The starting design was a 63-residue minibinder that laid two helices against a CULT domain-containing protein from Gammaproteobacteria.

Target sequence: MSELVTTKKKPTVIESLLDDFEEKLKKRSDNFIKCANCKHVLTHEDTAISVGGTHRHVKTNPFGLTFEFRCYSEALGCAISGPDESAHSWFPGCVWQYLHCEACNQHLGWFFHGSESFYGMRSDAICIE

Starting binder sequence: NRERRIREFEEMQRQVTELFMRRLRERHRRGETTDQQVREEKMLFHYLLLEQREEFMRRLNAQ

Folding the sequences together gives this model.
Amino acid sequence: MSELVTTKKKPTVIESLLDDFEEKLKKRSDNFIKCANCKHVLTHEDTAISVGGTHRHVKTNPFGLTFEFRCYSEALGCAISGPDESAHSWFPGCVWQYLHCEACNQHLGWFFHGSESFYGMRSDAICIE
Amino acid sequence: NRERRIREFEEMQRQVTELFMRRLRERHRRGETTDQQVREEKMLFHYLLLEQREEFMRRLNAQ
Repeated sequence: MSELVTTKKKPTVIESLLDDFEEKLKKRSDNFIKCANCKHVLTHEDTAISVGGTHRHVKTNPFGLTFEFRCYSEALGCAISGPDESAHSWFPGCVWQYLHCEACNQHLGWFFHGSESFYGMRSDAICIE
Repeated sequence: NRERRIREFEEMQRQVTELFMRRLRERHRRGETTDQQVREEKMLFHYLLLEQREEFMRRLNAQ
């Protein structure tokens, strides 16, 4: 319908590719995962993955603290800290490091890597908007 | 060859990224987006680039 209205100048190949990307961006403009403390954008729901057959996990650490967390393949808004730790890893074949909000340093969970790589984000530390 | 095709693909993504950033900065300068919306668009654009690369590599490996 609107294609006849857009006959001013033919877009380059790069402009056409970007137009396609921007169309997809509009379709996915919701469902960002944000830091519950500061609302910094951490990742997007489209990066949600299942690990060990489930997206959501409930695990207890050696100090008796129980966490519910969700798994994501990407976490661009997060910072990773500390050395690789193998002790008490909930996922066989993976080491872990601490994961924090890059803006406010709120503890968000863990970066697991080894046999798999993924980000575990505490459900109580994030919000979806 | 395989290596050349990967380099050409990566150059295309670099050029698309440059144009994306130019348009994004321009809209933000005009007041059409908030700082948070800019961060959201950048993050989503990055994930779309990764999806495109995965599809490119799948097609390249399938010959």

The binder's first helix ran along the target helix spanning I14 to L25. Its second helix touched target F21 and L25 and extended over target F32, K34, H44 and the loop carrying E74 and L76. All structures and binding effects described here were computed, and experiments might show otherwise.

## Mutant 1: R23L

Binder R23, in the first helix, touched target L18 and formed salt bridges with D19 and E22. When modeled, R23L appeared to leave binding about the same. Leucine only grazed target L18, suggesting that the two bridges gave little net benefit, as is common for exposed charge pairs. The starting design remained the current lead.

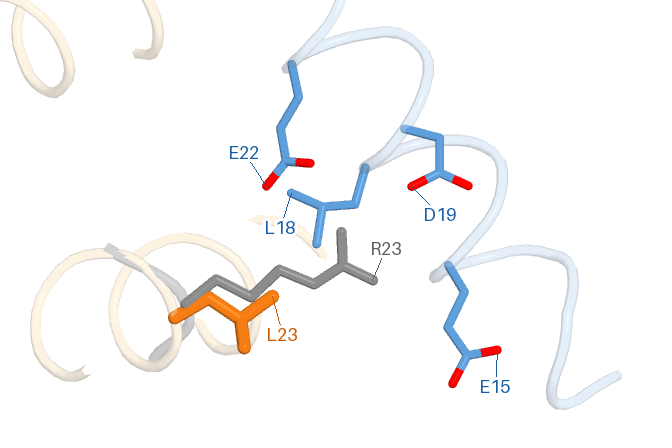
R23L, with the old side chain gray, the new one orange, and target E15, L18, D19 and E22 blue. In every panel, a dashed line is a polar contact in that particular model; the text follows the consensus of the predictions, so the two can differ.

## Mutant 2: L19V

One turn away, binder L19 rested against target E15 and L18. With L19V, predicted binding went down relative to the current lead. Valine reached only target L18, so it was probably too short, although distant binder Y47 also lost several contacts.

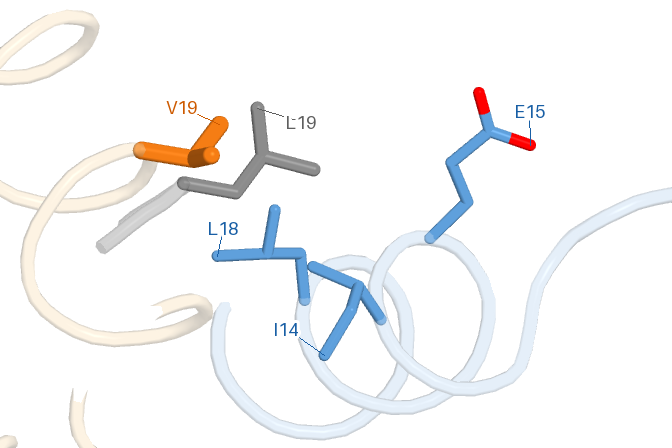
L19V beside target I14, E15 and L18.

## Mutant 3: R23Y

R23Y replaced the arginine bridging target D19 and E22 with an aromatic residue. This mutant was expected to bind less avidly than the current lead. Tyrosine hydrogen-bonded to target E22, while neighboring contacts shifted. Since leucine had been tolerated, the bulky ring was a likelier cause than the missing charge.

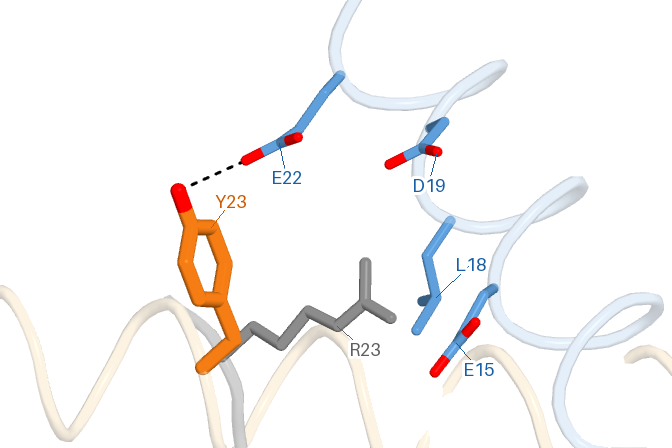
R23Y near target L18, D19 and E22.

## Mutant 4: H46I

Binder H46, in the second helix, leaned on target L76. On evaluation, H46I was predicted to bind about as strongly as the current lead and was not kept. Isoleucine preserved the contact, which apparently did not require histidine's polar ring.

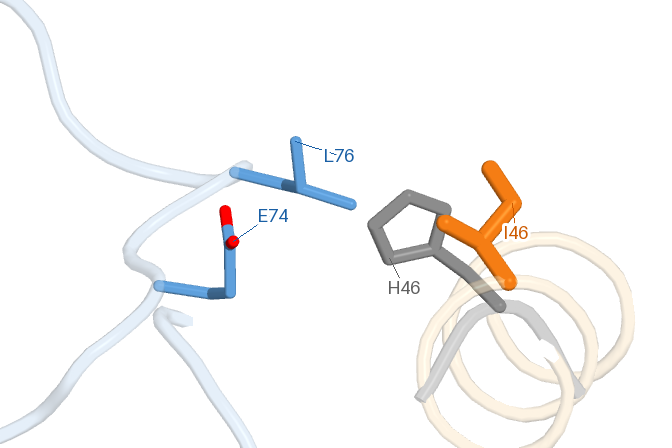
H46I beside target E74 and L76.

## Mutant 5: L19F

L19F enlarged the leucine lying against target E15 and L18. The variant roughly tied with the current lead on predicted affinity and was set aside. Phenylalanine met target I14 instead, perhaps making up for lost packing in a way that valine could not.

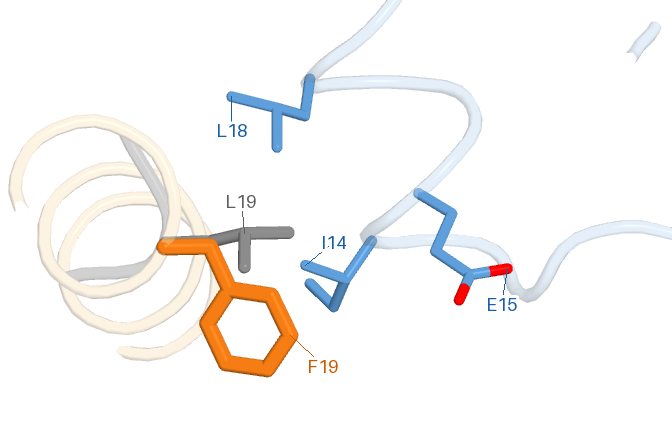
L19F with target I14, E15 and L18.

## Mutant 6: Q52H

Binder Q52, in the second helix, contacted target F21. In the model, Q52H appeared to enhance binding. Histidine touched both target L17 and F21, and its flat ring plausibly covered this hydrophobic patch better than a flexible amide. The mutant became the current lead.

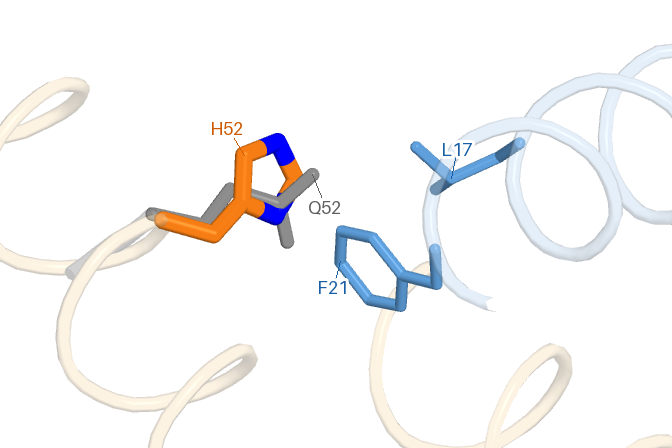
Q52H beside target L17 and F21.

## Mutant 7: L44Y

Binder L44, also in the second helix, sat among target L25, R28, F32 and H44. With L44Y, predicted binding rose above that of the current lead. Tyrosine kept all four partners and added a hydrogen bond to target D46. That bond and the larger ring may have outweighed the loss of a salt bridge between binder E51 and target R28. The current lead became Q52H+L44Y.

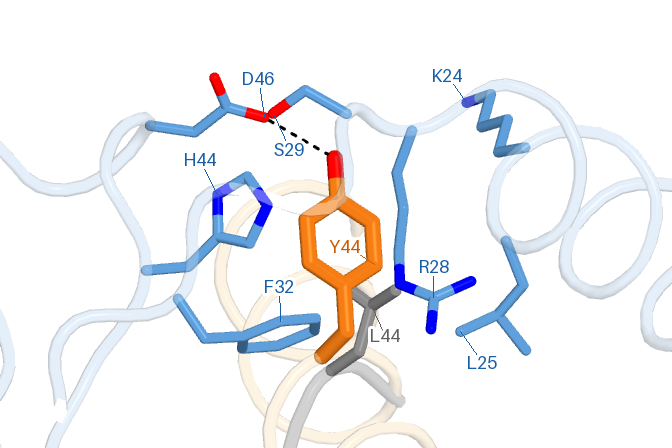
L44Y among target L25, R28, F32, H44 and D46.

## Mutant 8: E40D

In the second helix, binder E40 lay against target F32 and formed a salt bridge with K34. The E40D mutant was expected to bind far less avidly than the current lead. Aspartate touched target F32 and V41 but lost the bridge. It carried the same charge, yet with one methylene fewer it probably could not reach the lysine.

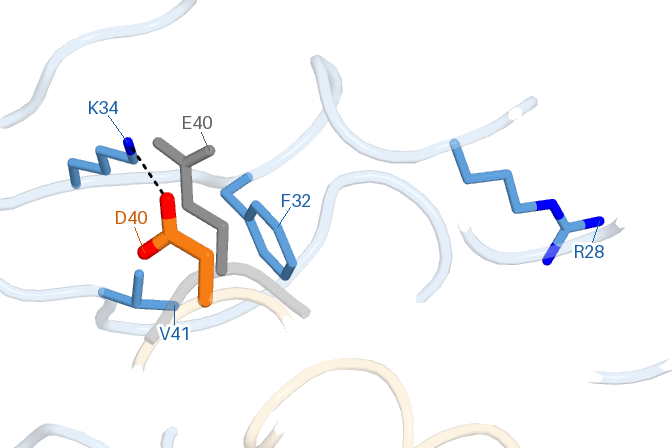
E40D near target F32, K34 and V41.

## Mutant 9: E41R

Neighboring binder E41 only brushed target L25 and R28. The charge reversal E41R was computed to bind about as strongly as the current lead and was not adopted. Arginine made just a glancing contact with target L25, suggesting a peripheral position. New polar contacts elsewhere brought no evident gain.

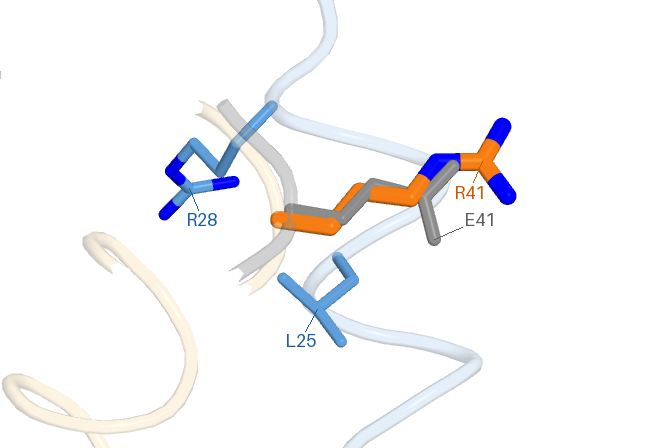
E41R near target L25 and R28.

## Mutant 10: R39A

Binder R39, in the second helix, scarcely reached target H40. Against the current lead, R39A won on predicted affinity. Alanine merely skimmed target V41, so the contacts did not explain the gain. Its preference for helices, or the removal of a positive charge, might have helped. The current lead became Q52H+L44Y+R39A.

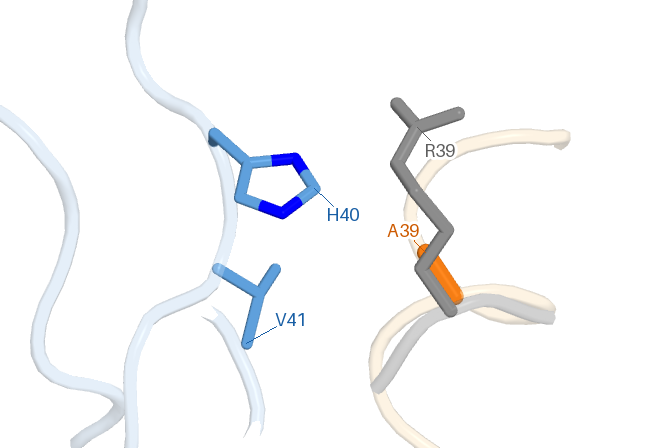
R39A beside target H40 and V41.

## Mutant 11: Y44R

Binder Y44 nestled among target L25, R28, F32 and H44 and hydrogen-bonded to D46. When modeled, Y44R appeared to impair binding severely. Arginine formed a salt bridge with target D30 but left R28, H44 and D46. A flexible cation was probably a poor substitute for the ring, especially beside positively charged target R28.

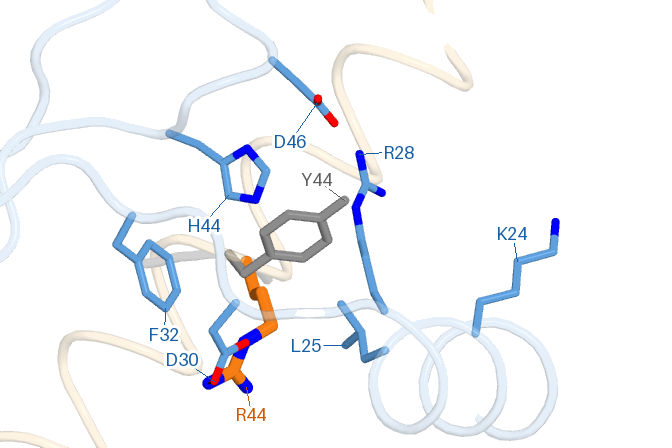
Y44R among target L25, R28, D30, F32, H44 and D46.

## Mutant 12: E40Q

E40Q neutralized the glutamate paired with target K34 while preserving its length. Predicted binding fell far below that of the current lead. Glutamine still touched target F32, and only the salt bridge disappeared, pointing to charge as the important property.

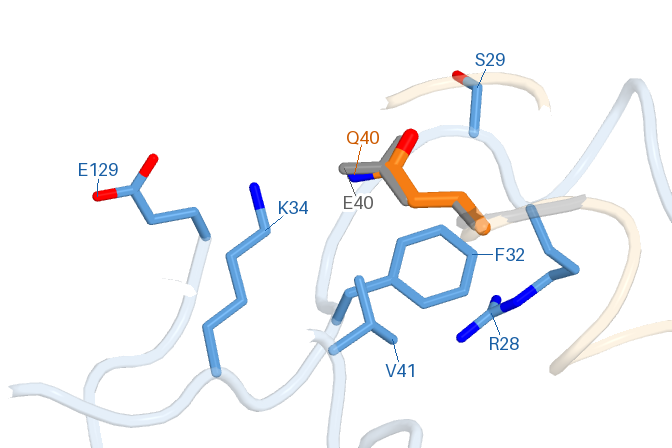
E40Q near target F32, K34 and V41.

## Mutant 13: Y44E

Y44E put an acid in place of the tyrosine that contacted target L25, R28, F32, H44 and D46. The mutant was expected to bind much less avidly than the current lead. No reliable bound arrangement emerged, so its contacts were unknown. Lost ring packing and repulsion from target D46 were possible causes.

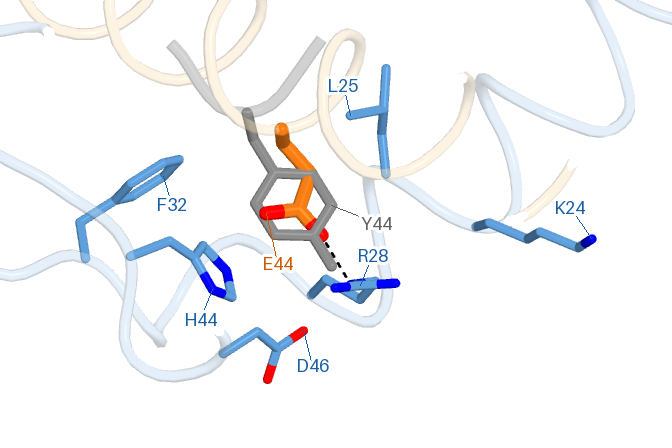
Y44E with target L25, R28, F32, H44 and D46.

## Mutant 14: F20V

Binder F20, in the first helix, pressed against target L18 and L25. On evaluation, F20V was predicted to bind about as well as the current lead and was not retained. Valine made only faint contacts, but binder F45 and L48 now reached target L25, possibly compensating.

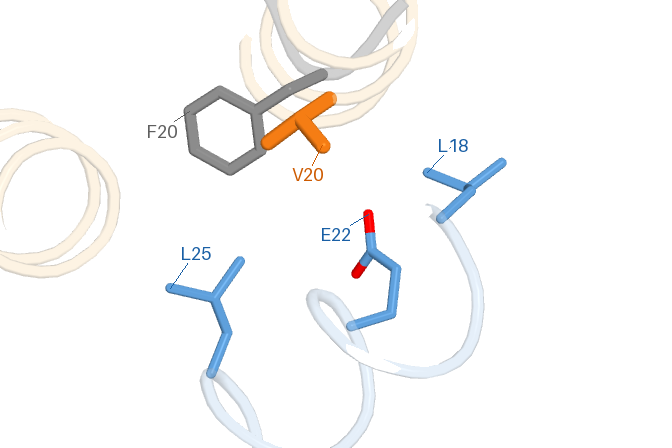
F20V beside target L18, E22 and L25.

## Mutant 15: E40A

E40A truncated the glutamate that touched target F32 and paired with K34. The variant lost heavily to the current lead on predicted affinity. Alanine contacted target F32 and V41, but this packing apparently could not replace the salt bridge.

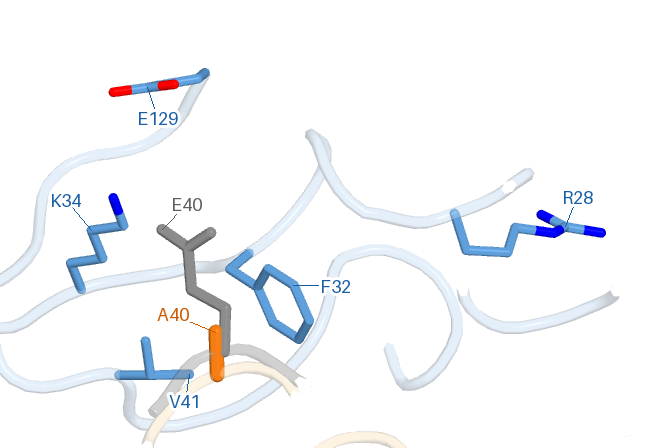
E40A with target F32, K34 and V41.

## Mutant 16: Y44L

Y44L returned the tyrosine bonded to target D46 to the original leucine. Predicted binding dropped far below that of the current lead. Leucine retained target L25, R28, F32 and H44 but lost D46, supporting a role for tyrosine's reach and hydroxyl group. Contacts regained by binder Y47 did not appear to compensate.

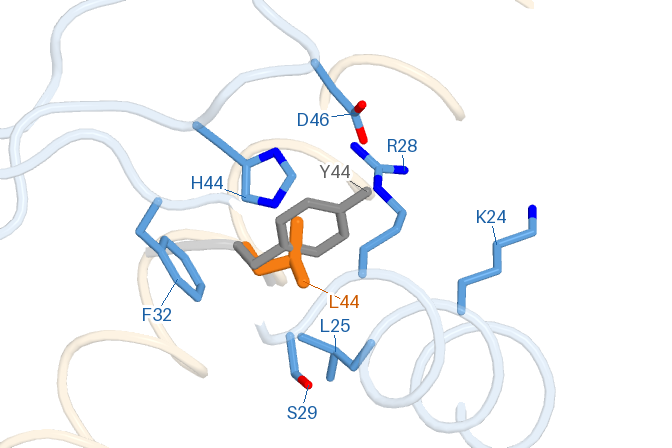
Y44L among target L25, R28, F32, H44 and D46.

## The resulting design

The best design overall was R39A+L44Y+Q52H. It had a confidently modeled interface and was predicted to bind far better than the start.

Final binder sequence: NRERRIREFEEMQRQVTELFMRRLRERHRRGETTDQQVAEEKMYFHYLLLEHREEFMRRLNAQ

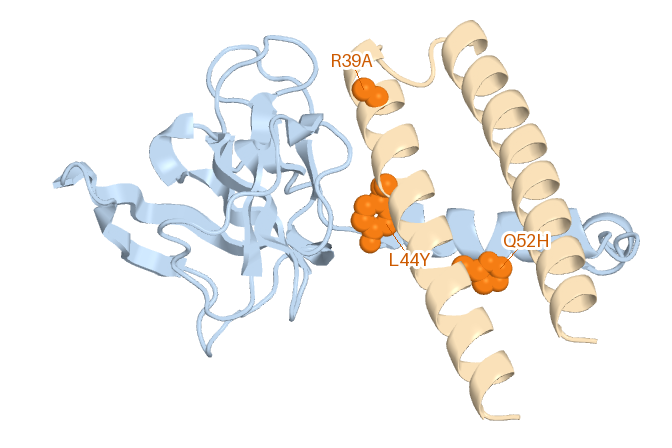
The final complex, with the target pale blue, the binder pale orange and the mutated side chains as orange spheres.

Among the positions tested, the predictions depended most on two in the binder's second helix. At position 40 they favored glutamate, with both the length and the charge to pair with target K34, over aspartate, glutamine or alanine. At position 44 they favored tyrosine, which combined packing with a hydrogen bond to target D46, over leucine, arginine or glutamate. They also preferred histidine at binder position 52, against target L17 and F21, and alanine at 39, for less clear reasons.

Binder positions 20, 41 and 46 each tolerated the one substitution tried. Along the first helix, the predictions favored keeping a sizable hydrophobic residue, leucine or phenylalanine, at 19 and arginine or leucine at 23, while avoiding valine at the former and tyrosine at the latter.